Nanobody mutations against a Citrobacter freundii glycosyltransferase

The target is a family 2 glycosyltransferase from Citrobacter freundii, possibly just one domain of it, and the binder is a nanobody. Every structure here, and every gain, loss or tie in binding, is computed rather than measured.

Target sequence: MVNTSGYLLSIIIPTYNNAELITATLASIHQSITDDVEVIIVNDGSTDLTEERINAFYREKDCHNVKYISQKNQGVAITRNVGLTHATGKYIGFVDSDDIVCADYFTILLPKLRG

Starting nanobody: QVQLQESGGGLVQAGGSLRLSCAASGNTISGYLVGWYRQAPGKEREFVAGIVYGSTYYADSVKGRFTISRDNAKNTVYLQMNSLKPEDTAVYYCAAFDYAEMYRYWGQGTQVTVSS

Modelled complex:
Amino acid sequence: MVNTSGYLLSIIIPTYNNAELITATLASIHQSITDDVEVIIVNDGSTDLTEERINAFYREKDCHNVKYISQKNQGVAITRNVGLTHATGKYIGFVDSDDIVCADYFTILLPKLRG
Amino acid sequence: QVQLQESGGGLVQAGGSLRLSCAASGNTISGYLVGWYRQAPGKEREFVAGIVYGSTYYADSVKGRFTISRDNAKNTVYLQMNSLKPEDTAVYYCAAFDYAEMYRYWGQGTQVTVSS
């Protein structure tokens, strides 16, 4: 489904060689996410199984609010900026590819952003 | 608090050129990531071009045709659009991202219409 009204929040996940933890990070983010949040994953040229793990996570899921960008390795600063350029949300959040957010993360956060 | 105002949109024939301006007030945007985005009816807003300090970023669909630039003395960012195609028809928005506040300011948009 195409979101034509815009996103309230863009979550940017810069990632590099984090196949071990990326699935847990994505699971934690999607646990309380809603349709007014977009997720932007920027893979900075991983050489391990990071891309395969990301693809596997989304294979059986019907997620329309996720953008995946793969690039040659250019370092974390460029990777974050690439994510920012593709983000369309009013607010921006960065989540590292090895972070676990709490189960009610968006349930708590989104009302505060709405006012 | 930053306010952004786009200008320079209009109707142009395919193959033509337009230059969009994004003028900022309320604070300097010299340290911000500033981008141009566009939205056609029924579609999501999409990235076109961005600039932060000396680094520039372009969507594949516009590389070689569009050039983003910044004039810090005028607190203004420009988008030079050459070799325009009907597919470039959209409302073009300027956005400035404040790294310190993790917040993005949006302009109100300017219409670009490219006729065949």

Numbering runs sequentially along each chain and follows no antibody scheme. The nanobody's Leu33, Tyr37, Phe47 and Tyr57 gather on the target helix around Thr85. Its CDR3 loop reaches from that helix to the target strand bearing Tyr91, Ile92 and Phe94, while framework Gln39 and Glu44 hydrogen-bond near the target's N-terminus. Each variant is made from, and compared with, the running best, initially this design.

Variant 1. CDR3 tyrosine 99, which hydrogen-bonds to target Asn81 and rests on Leu84, goes to alanine. Tyrosine 103, lying against target Lys90 and Tyr91, goes to leucine. Is the pair beneficial, detrimental or neutral? Prediction: Detrimental. No reliable binding pose emerges. Losing two aromatic rings may leave CDR3 poorly supported, but their effects cannot be separated.

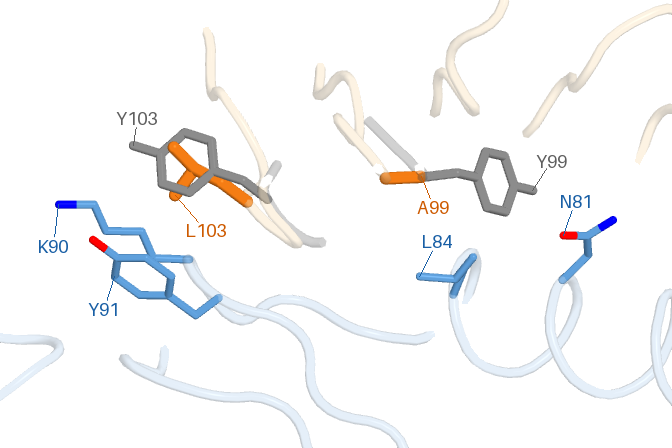
Tyrosine 99 to alanine and tyrosine 103 to leucine near target Asn81, Leu84, Lys90 and Tyr91, with old side chains gray, new ones orange and target residues blue. Here and below, any dashes link polar atoms that lie close in one sampled model; the description keeps to bonds found in a majority of the models.

Variant 2. Tyrosine 99 alone goes to glycine, changing the side chain that meets target Asn81 and Leu84. Is this likely to strengthen binding? Prediction: No, it probably weakens it. The nanobody again cannot be placed with confidence. Glycine offers nothing to cover Leu84 and may make the loop too flexible.

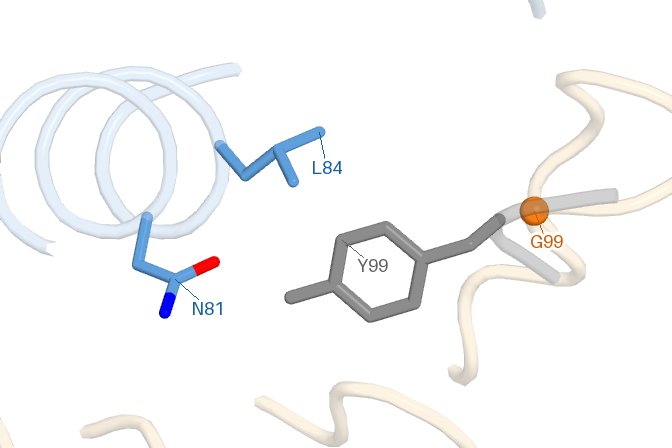
Tyrosine 99 to glycine, beside target Asn81 and Leu84.

Variant 3. CDR2 tyrosine 57, lying across target Asn81, Val82 and Thr85, goes to glutamate. CDR3 methionine 102, packed against target Ile92 and Phe94, goes to histidine. Does binding rise? Prediction: No, it falls. Glu57 only grazes the helix, and His102 makes a backbone hydrogen bond to target Ile92 without methionine's packing. Both polar replacements probably suit these partly nonpolar surfaces poorly.

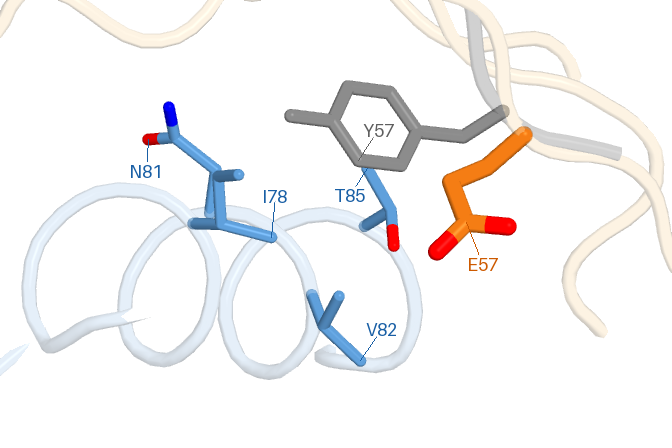
Tyrosine 57 to glutamate, with target Ile78, Asn81, Val82 and Thr85.

Variant 4. CDR3 phenylalanine 97, which touches target Leu84 and Ile92, goes to leucine. Which label fits: beneficial, detrimental or neutral? Prediction: Beneficial. This becomes the running best. Leu97 keeps only the Leu84 contact, and the nanobody's Leu33 loses touch with target Asn81, so contacts do not explain the gain. A smaller nonpolar side chain may simply fit better between helix and strand.

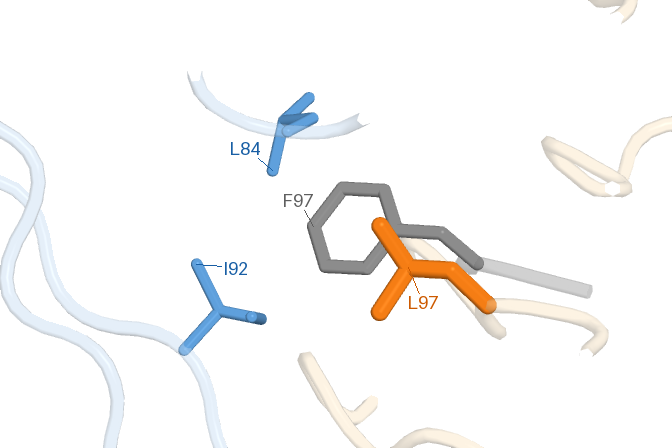
Phenylalanine 97 to leucine, beside target Leu84 and Ile92.

Variant 5. Leucine 97, on target Leu84, goes to tyrosine, and tyrosine 103, on target Lys90 and Tyr91, to threonine. CDR3 arginine 104, which hydrogen-bonds to the target backbone at Leu84, Ala87 and Lys90, goes to alanine. Is stronger binding likely? Prediction: No, it probably becomes much weaker. No dependable pose is found. Crowding at 97 and lost contacts at 103 and 104 could each contribute.

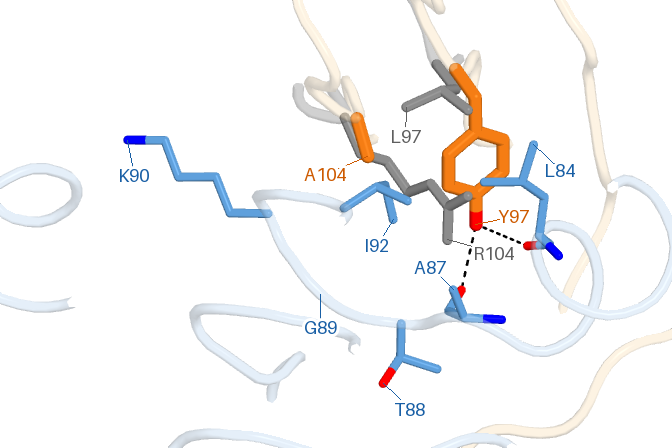
Leucine 97 to tyrosine and arginine 104 to alanine, near target Leu84, Ala87, Lys90 and Ile92.

Variant 6. Tyrosine 57, now hydrogen-bonded to target Asn81 as well as covering the helix, goes to methionine. Methionine 102, on target Ile92 and Phe94, goes to leucine. Determine whether binding rises. Prediction: No, it falls. Both replacements keep the same packing partners, but Met57 lacks the hydrogen bond. That loss, or a poorer fit of branched leucine against the strand, may be responsible.

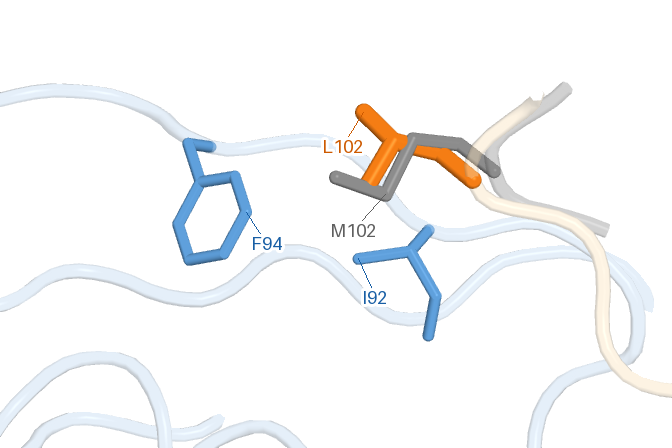
Methionine 102 to leucine, beside target Ile92 and Phe94.

Variant 7. CDR2 glycine 50, barely reaching target Thr85, goes to threonine. Tyrosine 99, on target Asn81 and Leu84, goes to leucine. Are these mutations beneficial, detrimental or neutral? Prediction: Beneficial. Both enter the running best. Thr50 packs against and hydrogen-bonds to target Thr85, which loses its packing with the nanobody's Leu33 and Tyr37. Leu99 only brushes target Leu84, while Leu97 gains target Ile92. Neither mutation earns sole credit, but the Tyr99 hydrogen bond appears dispensable; leucine may supply bulk that alanine and glycine lack.

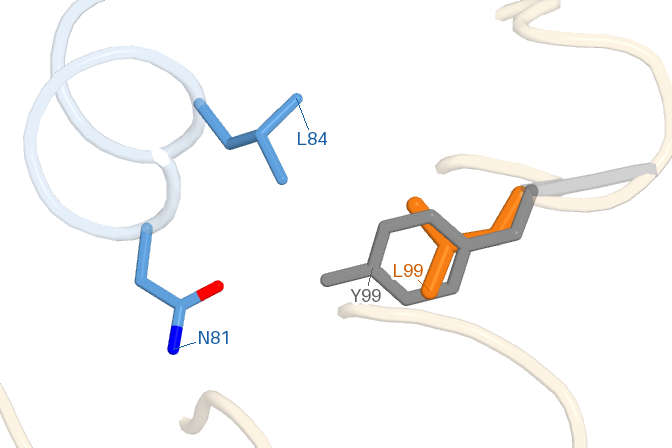
Tyrosine 99 to leucine, beside target Asn81 and Leu84.

Variant 8. Threonine 50, bonded to target Thr85, goes to glycine, and CDR2 valine 52, against target Asn81, to leucine. Arginine 104, bonded to the target backbone at Ala87, Gly89 and Lys90, goes to alanine. Are they likely to strengthen binding? Prediction: No, they are probably neutral, and the running best stands. Gly50 loses contact, Leu52 skims Asn81, and Ala104 keeps only the backbone bond to Lys90. Compensation may come from the nanobody's Leu33 and Tyr37 returning to target Thr85, and Tyr57 bonding to target Asn81.

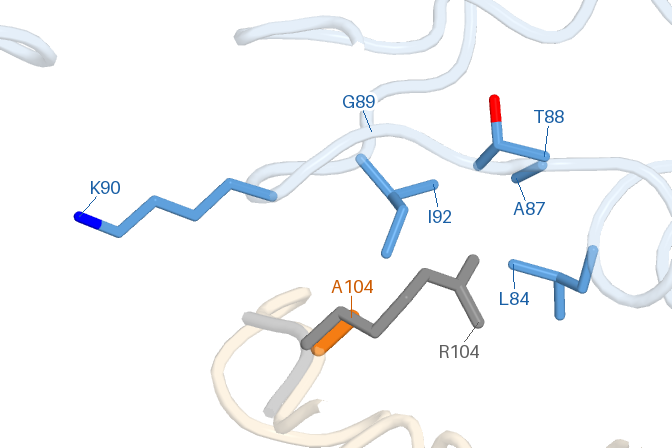
Arginine 104 to alanine, near target Leu84, Ala87, Gly89 and Lys90.

Variant 9. Methionine 102, which covers target Ile92 and Phe94 and pairs its backbone with Ile92, goes to alanine. Does binding rise? Prediction: No, it falls sharply. The backbone bond survives, but the packing disappears, as does the bond from the nanobody's Thr50 to target Thr85. This single mutation suggests that the strand's hydrophobic face needs a long nonpolar partner.

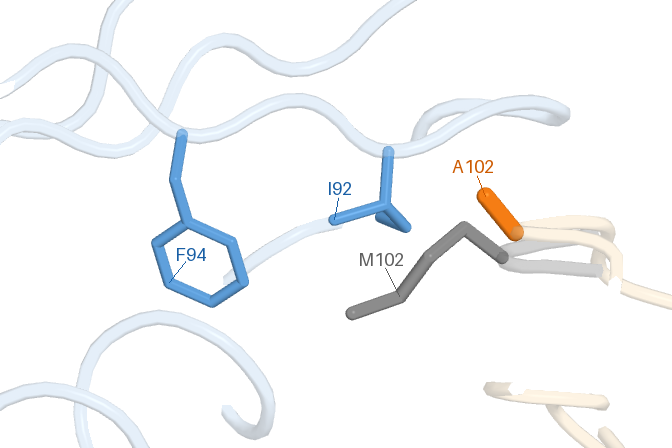
Methionine 102 to alanine, beside target Ile92 and Phe94.

Variant 10. Threonine 50, on target Thr85, goes to tyrosine. Tyrosine 103, bonded to target Lys90 and touching Tyr91, goes to glutamine. Arginine 104, bonded along the target's Ala87 to Lys90 loop, goes to threonine. Is the set beneficial, detrimental or neutral? Prediction: Strongly detrimental. The complex has no trustworthy pose. A ring at 50 may crowd the helix while the other mutations loosen CDR3's hold.

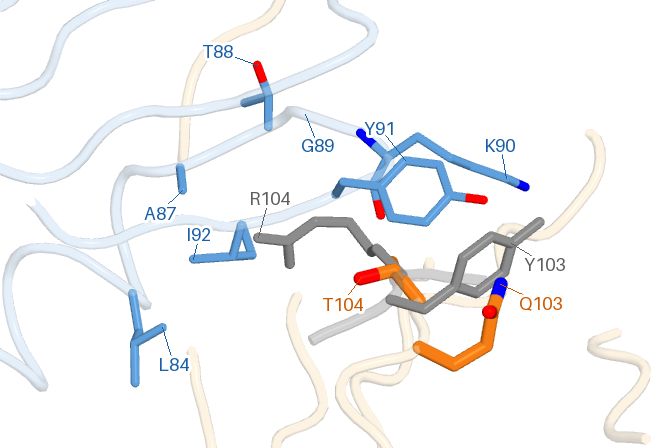
Tyrosine 103 to glutamine and arginine 104 to threonine, overlaid on the running best's pose near target Ala87, Gly89, Lys90 and Tyr91.

Variant 11. CDR1 glycine 31, which has no lasting target contact, goes to aspartate. Is this likely to strengthen binding? Prediction: No, it is probably neutral, and is not kept. Asp31 also finds no partner, so its charge presumably stays in solvent.

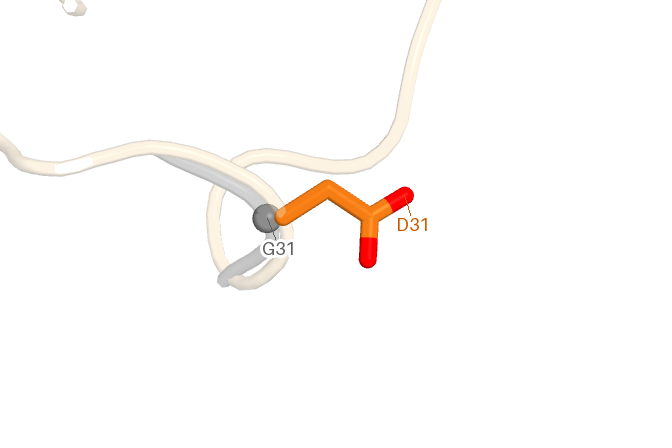
Glycine 31 to aspartate, with no target residue near enough to draw.

Variant 12. CDR2 tyrosine 53, grazing target Asn81, goes to glycine, and leucine 99, grazing target Leu84, to asparagine. Tyrosine 103, on target Lys90 and Tyr91, goes to leucine. Determine whether binding rises. Prediction: No, it falls steeply. Gly53 and Asn99 make no stable contact, and Leu103 keeps the packing without the hydrogen bond to Lys90. The nanobody's Thr50 also loses its bond to target Thr85. The bulky residues at 53 and 99 may help shape their loops, though no cause is isolated.

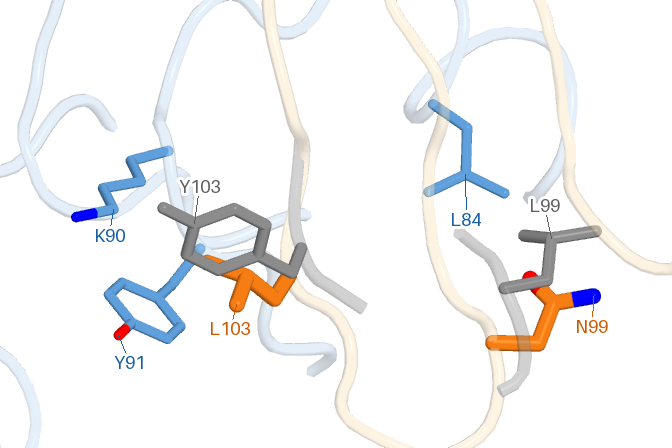
Leucine 99 to asparagine and tyrosine 103 to leucine, near target Leu84, Lys90 and Tyr91.

Variant 13. Leucine 97, against target Ile92, goes to tyrosine. Arginine 104, bonded to the target backbone at Ala87, Gly89 and Lys90, goes to histidine. Which label fits: beneficial, detrimental or neutral? Prediction: Strongly detrimental. Tyr97 touches target Leu84 and Ile92, while His104 trades the Ala87 bond for packing on Ala87 and Ile92. The nanobody's Met102 loses its packing there, so the new rings may be crowding it off Ile92.

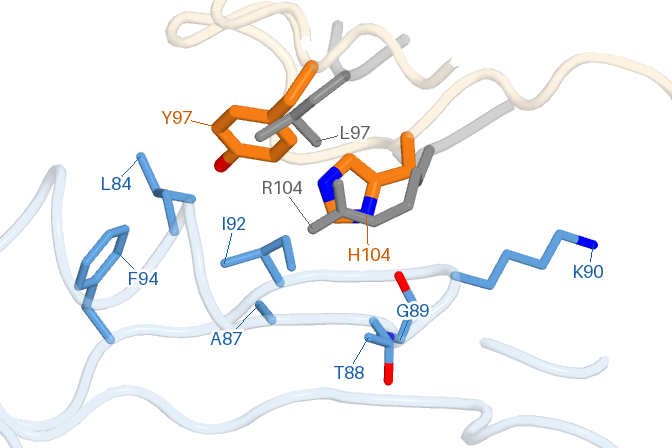
Leucine 97 to tyrosine and arginine 104 to histidine, near target Leu84, Ala87, Ile92 and Phe94.

Variant 14. Valine 52, resting against target Asn81, goes to histidine. Is stronger binding likely? Prediction: No, it probably weakens. His52 holds no steady contact, and small gains elsewhere do not make up the difference. Since leucine is tolerated in variant 8, this spot may prefer an aliphatic side chain to a polar ring.

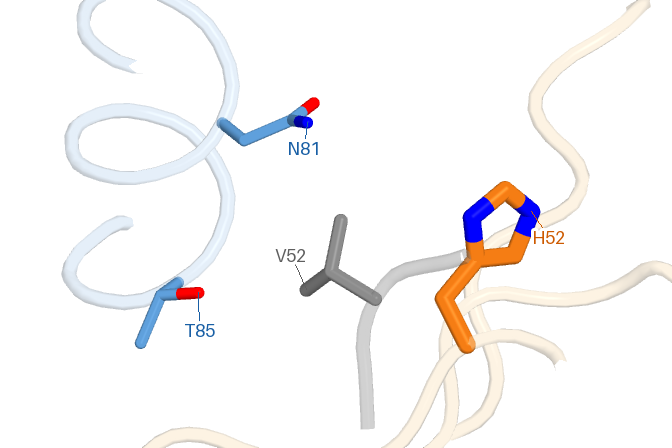
Valine 52 to histidine, near target Asn81 and Thr85.

Variant 15. Tyrosine 103, on target Lys90 and Tyr91, goes to isoleucine, and arginine 104, bonded along the target loop, to alanine. Does binding rise? Prediction: No, it falls. Ile103 keeps both packing partners but not the Lys90 hydrogen bond, and Ala104 retains only its backbone pairing. The nanobody's Thr50 loses its bond to target Thr85. Arginine's missing bonds may matter more here than in variant 8, where other contacts appear to compensate.

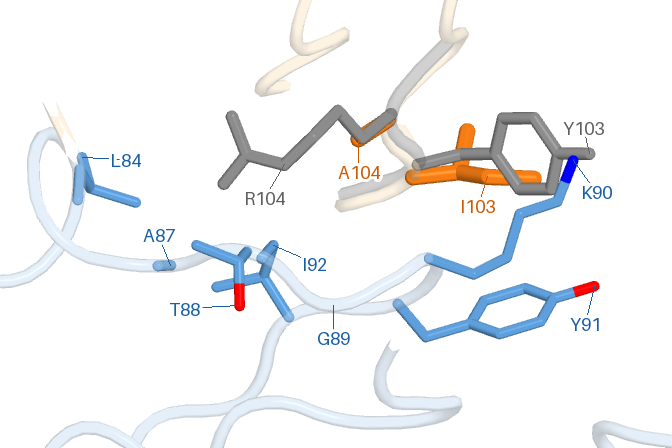
Tyrosine 103 to isoleucine and arginine 104 to alanine, near target Ala87, Gly89, Lys90 and Tyr91.

Variant 16. Threonine 50, on target Thr85, goes to glycine, and CDR2 serine 55, without a stable contact, to threonine. Tyrosine 103, on target Lys90 and Tyr91, goes to isoleucine. Is the set beneficial, detrimental or neutral? Prediction: Beneficial. All three enter the running best. Gly50 and Thr55 make no steady contact, while Ile103 still packs on Lys90 and Tyr91. The nanobody's Val52 leaves target Asn81, but Tyr57 bonds to it and Leu33 regains target Thr85. Glycine may let these neighbors settle onto the helix, though credit cannot be divided.

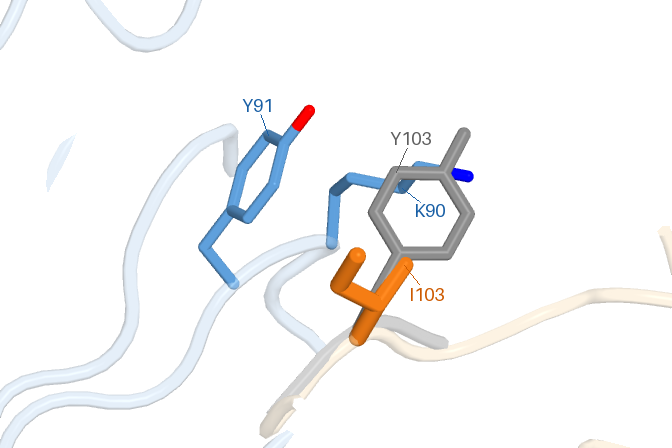
Tyrosine 103 to isoleucine, beside target Lys90 and Tyr91.

Variant 16 is the overall best, with a confidently modelled interface and predicted binding far better than the start. It carries serine 55 to threonine, phenylalanine 97 to leucine, tyrosine 99 to leucine and tyrosine 103 to isoleucine, with position 50 back at glycine.

Final nanobody: QVQLQESGGGLVQAGGSLRLSCAASGNTISGYLVGWYRQAPGKEREFVAGIVYGTTYYADSVKGRFTISRDNAKNTVYLQMNSLKPEDTAVYYCAALDLAEMIRYWGQGTQVTVSS

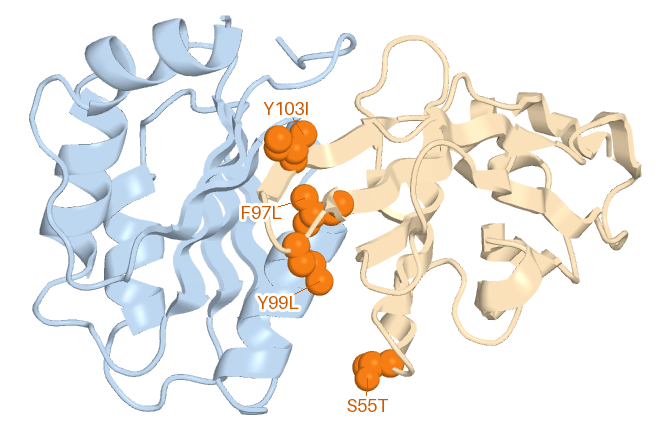
The whole final complex, with the target pale blue, the nanobody pale orange and side chains that differ from the start as orange spheres.

Against this target, the predictions favor a CDR3 that pairs its backbone with target Lys90 and Ile92 and presents well-sized nonpolar side chains. That means leucine at 97 against target Leu84 and Ile92, methionine at 102 over the strand, and isoleucine or tyrosine at 103 against target Lys90 and Tyr91. Position 99 appears to need hydrophobic bulk despite little direct contact. Arginine at 104 is the safest choice for bonding to the target loop's backbone, although alanine is tolerated in one combination.

On the target helix, the predictions favor tyrosine at 57 beside Asn81 and a small residue at 50 near Thr85. The nanobody's Leu33 and framework Tyr37, Gln39, Glu44, Phe47 and Trp106 complete the interface but are untested. The clearest things to avoid, each tested alone, are alanine at 102, glycine at 99, histidine at 52 and phenylalanine at 97. Tyrosine at 50 or 97 and polar replacements at 57, 99, 102 or 103 also look unfavorable, though only in combinations.